# A helical minibinder against a phage head-tail adaptor

The starting design is a 63-residue, three-helix minibinder that sits against a phage head-tail adaptor, mainly through its second and third helices.

Target sequence: MKNSKTSDMRHKVDIYEQIDVEEDDEIKTKWRYCFSIWCSIISIFREFLEYKQLAGDTLRNRLVFETHYRDDVTTRNRLVYEGKMYSISIAGDTSGKHDRIRIIAEDIEDAGA

Starting design: QLPEIYYYIEQFKRTLKPKYFLAALELVFQMPDSEDTRRVQALLMQLIKAAIAEKRAELEANQ

Computed backbone of the complex, before any changes:
């Protein structure tokens, strides 16, 4: 699959990190903003999301973002795109050329557990 | 993997159910880049765009 052009990296994605905070004598997981990145969206996954919504399907949403190579986004992060938080199931350089990374974002089953 | 992908493509064409499209898409996305995978990806893109257009027309016709 061909790399996205830099001009297609027009989608702002906010990267969050997990922090543990003590509240009411319990340790609670919270998500803190770290930084934003500009990404492209792998188009076929965007088309599928649109179709799934039109068809009323309940499958989990999945988006695939692509951005310039970096090593500070991992599966321990979450991301927010267009006001919705996603977990990251895969983040990394799929080509090995250190030019792009792909980030697979999935709907969160239960953010509060 | 290609025969399984084409099986799911045929099921999607027949039923238009999202699950079959997703099954084909996930299989091809995991494969190494090749002429075969690019051909399948182009087919999937064509099919999903057609399915979107058909579903939108159907929803508008029901008003």

The binder covers a helical stretch of the target that presents Ile44, Phe45, Phe48, Tyr51 and Leu54 alongside the acidic Glu47 and Glu50. Binder helix 2 also reaches the target's strand residues Arg62 and Val64. All structures and effects here come from computationally modelling and rating the interface, not from measurement.

Each variant is compared with the parent sequence, meaning the best design so far. Swaps are always in the binder.

## Helix 2 and its neighbours on helix 3

Q: What does Leu25→Tyr + Lys49→Asn do?

A: Predicted binding is greatly reduced. On helix 2, Tyr25 meets target Ile44 and Phe45 as leucine did, while on helix 3, Asn49 nearly loses lysine's contact with target Glu47. Binder Phe29 and Met45 also lose target Phe45 and Ser43, respectively. The larger ring may crowd the interface, but neither swap is tested alone.

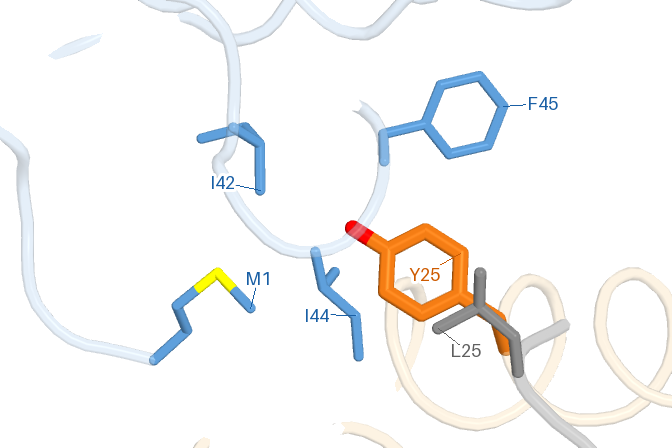
Leu25→Tyr, with the old side chain gray, the new one orange, and target Met1, Ile42, Ile44 and Phe45 blue. Only one of the repeated predictions is pictured each time, with dashes for its possible hydrogen bonds; only those that persist from model to model count as bonds in the text.

Q: How does Phe29→Arg, on helix 2, fare?

A: It ranks worse. Phenylalanine lies against target Met1, Phe45 and Val64; arginine keeps Phe45 and reaches Ile104 but gives up the others. A charged group probably suits this greasy patch less well than a ring.

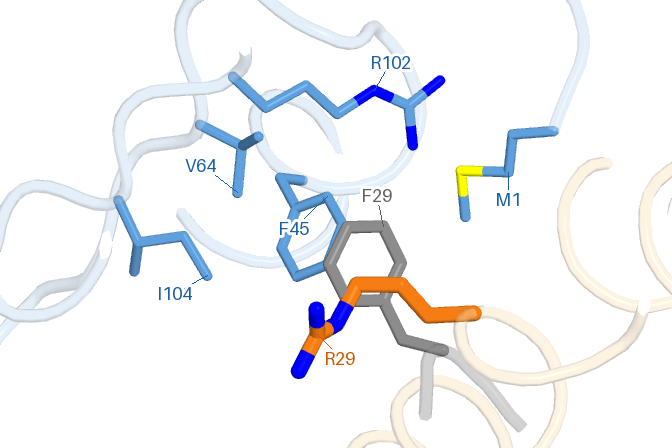
Phe29→Arg beside target Met1, Phe45, Val64 and Ile104.

Q: What follows from Glu26→Met + Gln41→Leu?

A: Predicted binding is improved, and this becomes the parent sequence. Position 26 on helix 2 trades a salt bridge with target Arg62 for contact with target Phe45. On helix 3, Leu41 touches target Met1 as glutamine did. Matching nonpolar side chains to nonpolar partners may explain the gain, though the credit cannot be divided.

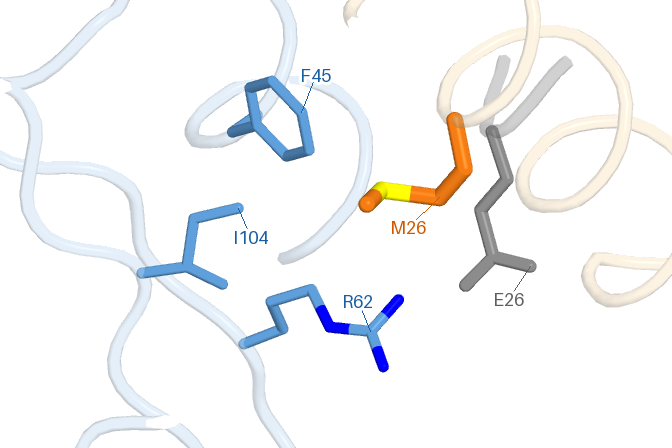
Glu26→Met with target Phe45, Arg62 and Ile104.

## Along the target helix

Q: What is the effect of Leu59→Asn, late in helix 3?

A: The predicted effect is negative. Either side chain only grazes target Leu54, and binder Ile52 actually gains contact with that residue. The contacts do not explain the loss.

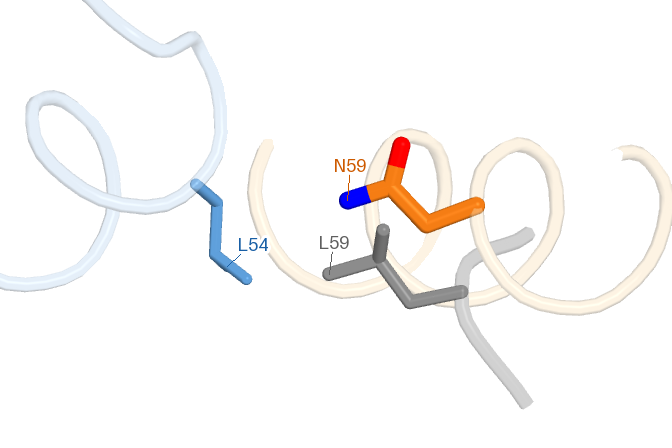
Leu59→Asn near target Leu54.

Q: How does Lys55→Val + Arg56→Met compare?

A: It ranks far worse. In the parent sequence, both helix 3 residues rest on target Leu54, and Arg56 forms a salt bridge with target Glu50. The variant cannot be placed reliably, so its contacts are unknown. Losing the charge pair could matter, as could valine's weak preference for helices.

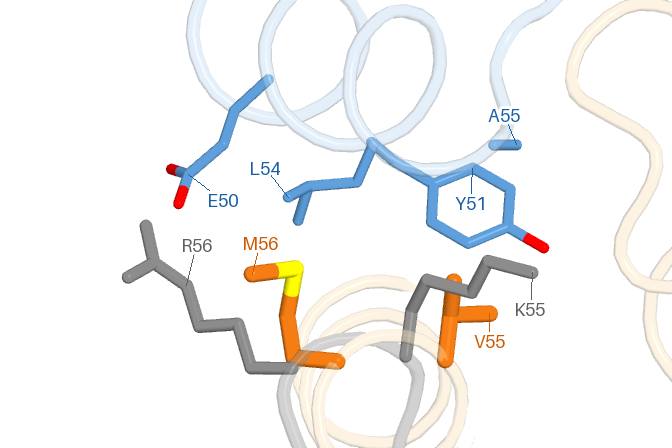
Lys55→Val + Arg56→Met laid onto the earlier design's pose, by target Glu50, Tyr51, Leu54 and Ala55.

Q: What happens with Pro18→Val, early in helix 2?

A: Predicted binding is reduced. Valine keeps proline's contacts with target Phe48, Tyr51 and Asp57 and adds Lys52 and Leu59. Proline's rigidity may be worth more here than the added contacts.

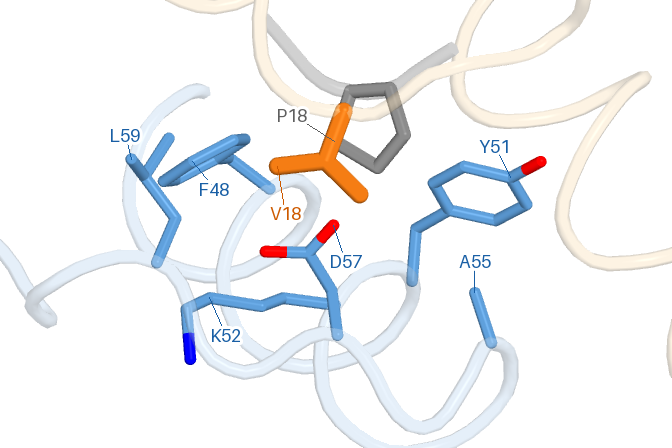
Pro18→Val among target Phe48, Tyr51, Lys52, Asp57 and Leu59.

Q: Where does Lys49→Arg rank?

A: Predicted binding is essentially unchanged, and the swap is not kept. Lysine's contact with target Glu47 becomes a salt bridge with arginine. Both are positive, so the new pairing may add little.

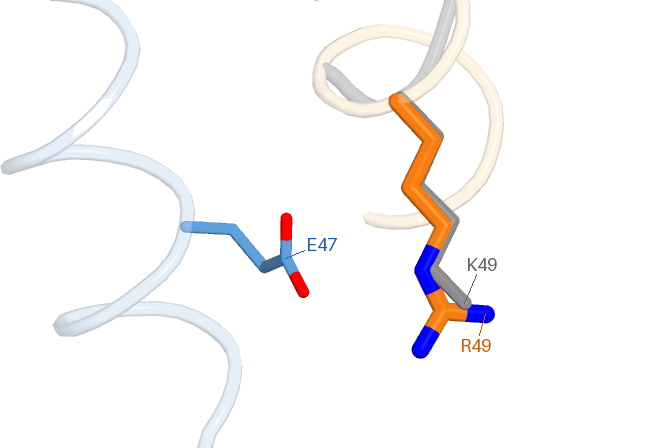
Lys49→Arg with target Glu47.

## Around the target's N-terminus

Q: What does Leu41→Tyr + Arg56→Pro do?

A: The predicted effect is strongly negative. The swaps replace partners of target Met1 (Leu41) and of target Glu50 and Leu54 (Arg56), and no dependable binding arrangement emerges. Proline removes the charge and probably distorts helix 3, though tyrosine's bulk could also contribute.

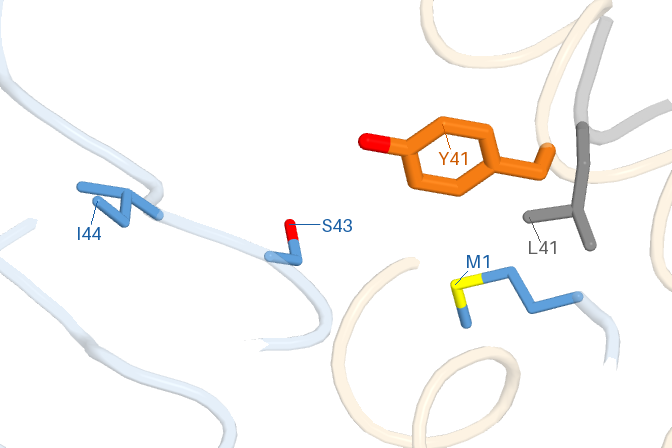
Leu41→Tyr near target Met1, Ser43 and Ile44.

Q: How does Gln30→Lys, on helix 2, fare?

A: It ranks better, so Lys30 joins Met26 and Leu41 in the parent sequence. Neither glutamine nor lysine touches the target consistently, leaving the gain unexplained by direct contact. A longer-range charge effect is one possibility.

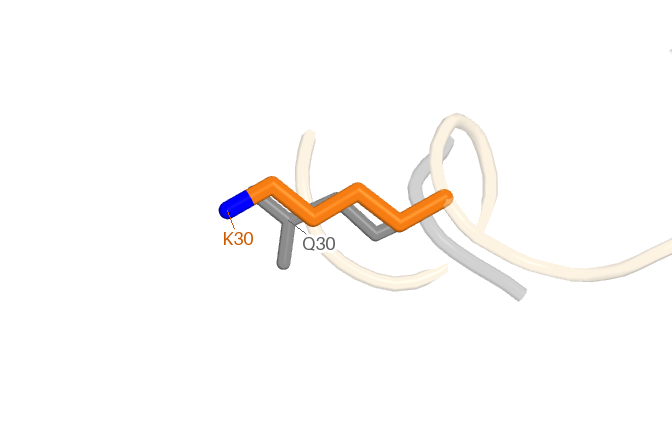
Gln30→Lys, with no target residue close enough to draw.

Q: What follows from Phe29→Met?

A: Predicted binding is sharply reduced. In the current parent sequence, the ring nestles among target Met1, Ile42, Phe45, Val64, Arg102 and Ile104; methionine retains only Phe45 and Val64. Binder Asp33 and Leu41 also lose target Met1, although binder Lys19 gains target Leu59. Being nonpolar seems insufficient here without the ring's breadth.

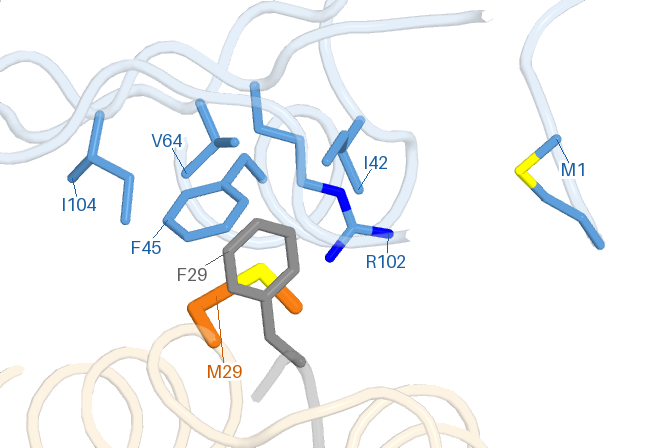
Phe29→Met among target Met1, Ile42, Phe45, Val64, Arg102 and Ile104.

Q: How does Asp33→Glu + Leu59→Asn compare?

A: This variant ranks far worse. In the loop after helix 2, Asp33 leans on target Met1, whereas Glu33 hydrogen-bonds to its backbone. Position 59 still only brushes target Leu54. Binder Ile52 gains that leucine, and binder Phe29 loses target Arg102. Leu59→Asn was unfavorable earlier, so this pair alone cannot establish the loop swap's effect.

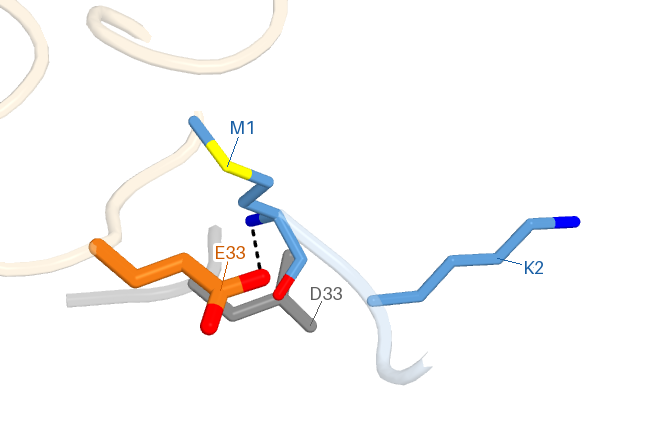
Asp33→Glu beside target Met1 and Lys2.

Q: What happens with Pro32→Met + Asp33→Glu?

A: Predicted binding is greatly reduced. In the parent sequence, Pro32 skims target Met1 and Asp33 rests against it. The variant's position on the target is uncertain. An altered loop shape is plausible, from either swap or both.

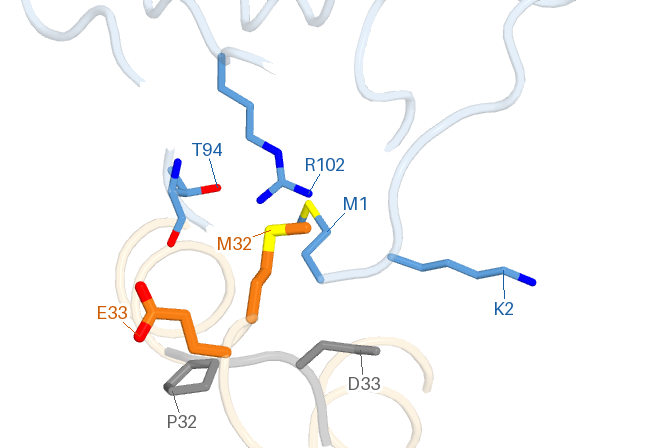
Pro32→Met + Asp33→Glu laid onto the earlier design's pose, by target Met1, Lys2, Thr94 and Arg102.

Q: And Pro32→Met alone?

A: It ranks far worse. This swap by itself leaves the binder without a reliable placement. Since proline hardly touches target Met1, its value probably lies in shaping the loop.

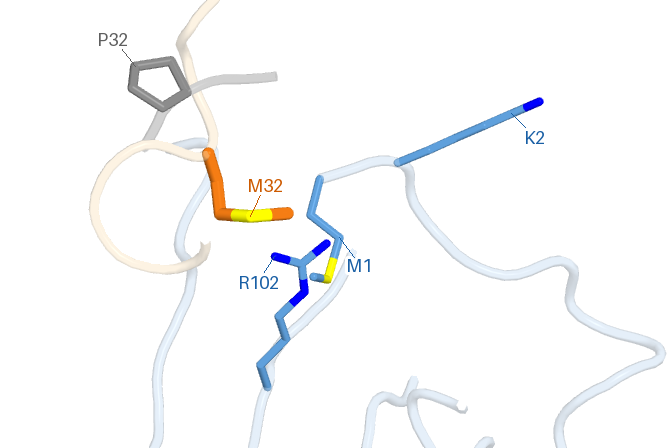
Pro32→Met laid onto the earlier design's pose, by target Met1, Lys2 and Arg102.

Q: What is the effect of Phe29→Met + Asp33→Glu?

A: The predicted effect is negative, though less so than for Phe29→Met alone. Of the ring's target partners, Met29 keeps only Val64 and Arg102, adding a backbone hydrogen bond with the latter. Glu33 leaves target Met1 to touch Thr94 and Ser95, hydrogen-bonding to Thr94 and forming a salt bridge with Arg102. Binder Met26 and Lys30 gain target Ile104 and Ile90, respectively, while binder Leu41 loses Met1. These new contacts may partly offset the missing ring.

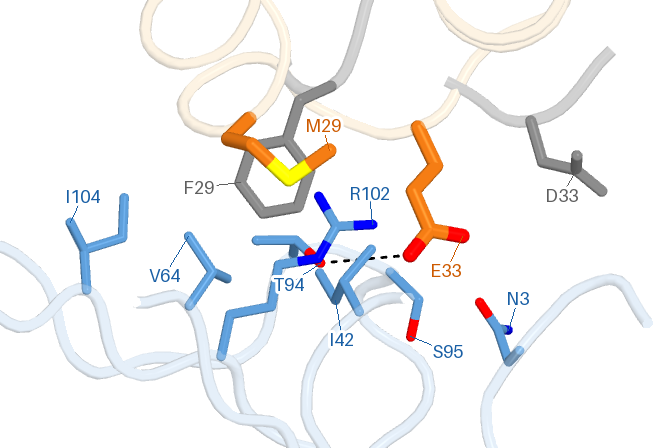
Phe29→Met + Asp33→Glu with target Val64, Thr94, Ser95 and Arg102.

## Helix 3 and the loop leading into it

Q: Where does Ile52→Trp + Arg56→Asn rank?

A: It ranks far worse than the parent sequence. Ile52 fits against target Glu47, Glu50 and Tyr51, beside Arg56's salt bridge to Glu50. No trustworthy model of the variant complex emerges. Tryptophan may be too large, and neutral asparagine cannot form the bridge, but their effects are not separated.

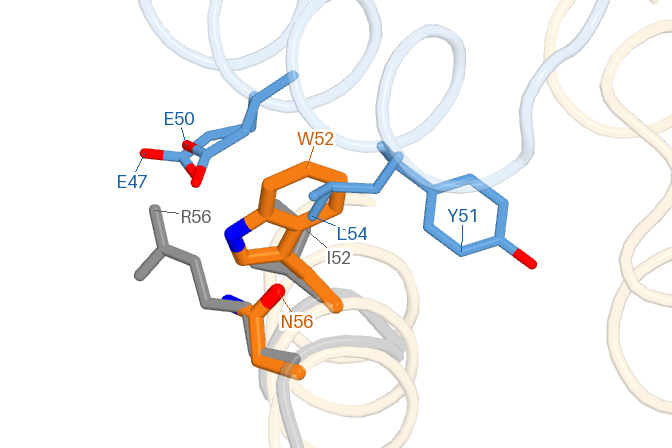
Ile52→Trp + Arg56→Asn laid onto the earlier design's pose, by target Glu47, Glu50, Tyr51 and Leu54.

Q: What does Asp33→Glu do by itself?

A: Predicted binding is strongly reduced. Glutamate keeps the contact with target Met1 and adds a hydrogen bond to its backbone, so the contacts do not account for the drop. The longer side chain may fit this loop poorly, at a cost that depends on its neighbours, given the milder loss alongside Met29.

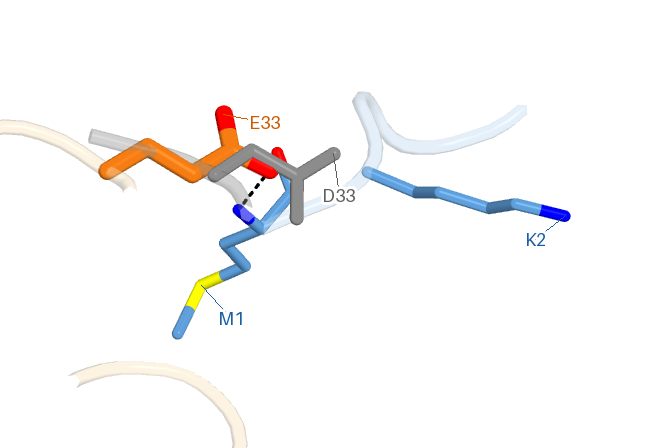
Asp33→Glu with target Met1 and Lys2.

Q: How does Arg56→Gln fare?

A: It ranks worse. Glutamine still lies against target Leu54, but the salt bridge with target Glu50 becomes a hydrogen bond. This suggests that the charge matters, consistent with the losses in all the paired swaps that remove Arg56.

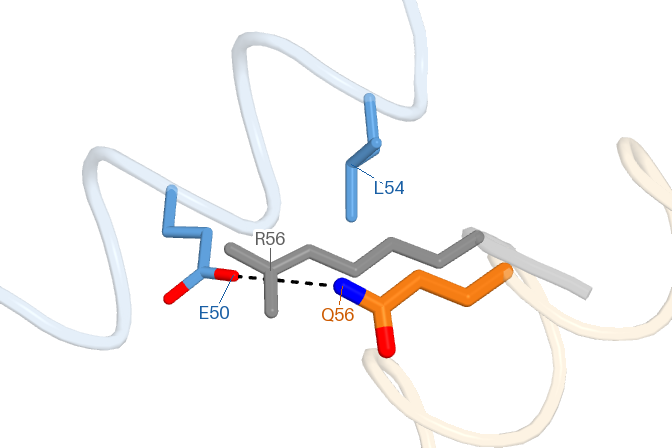
Arg56→Gln beside target Glu50 and Leu54.

Q: What follows from Met45→Ile, on helix 3?

A: The predicted effect is strongly negative. Methionine spans target Ser43, Ile44 and Glu47, while isoleucine reaches only Ile44, and binder Asp33 loses target Met1. Gains elsewhere do not compensate: binder Lys19 meets target Leu59, binder Met26 meets target Ile104, and binder Lys49 forms a salt bridge with target Glu47. This site appears to suit a long, unbranched side chain.

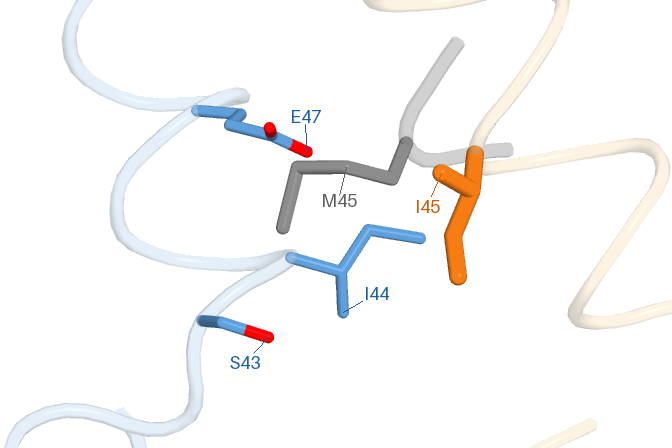
Met45→Ile with target Ser43, Ile44 and Glu47.

## The whole interface

The best design carries Glu26→Met + Gln30→Lys + Gln41→Leu. It ranks far better than the starting design, and its interface is predicted with confidence.

Final design: QLPEIYYYIEQFKRTLKPKYFLAALMLVFKMPDSEDTRRVLALLMQLIKAAIAEKRAELEANQ

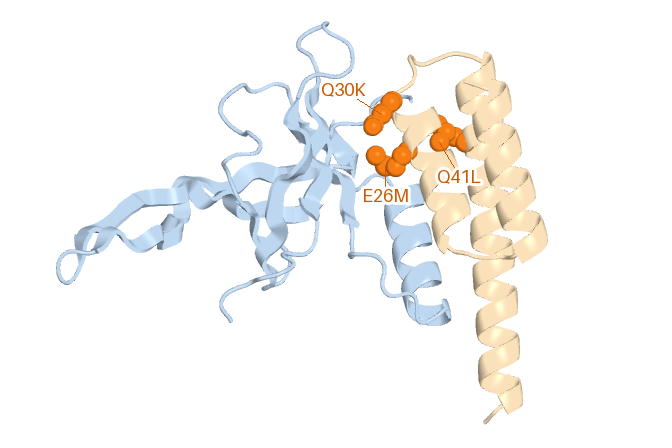
The final complex, with the target pale blue, the binder pale orange and the side chains that differ from the start as orange spheres.

The predictions favor a largely nonpolar face along the target helix. Binder Phe12, Pro18, Phe21, Leu22, Leu25, Ile48, Ala51 and Ile52 together cover target Ile44, Phe45, Phe48 and Tyr51, although most were never swapped individually.

Single swaps support a broad aromatic ring at binder position 29, a long flexible side chain at 45, and a positive charge at 56 facing target Glu50. They also favor prolines at 18 and 32, along with Lys30, Asp33 and Leu59 in the binder, for reasons the contacts leave open. Nonpolar Met26 and Leu41 are favored as a pair, and position 49 accepts lysine or arginine.

The predictions argue against replacing the ring at 29, shortening and branching the side chain at 45, neutralizing 56, or altering the loop at 32 and 33. On this target, an added contact or hydrogen bond does not by itself mean better predicted binding.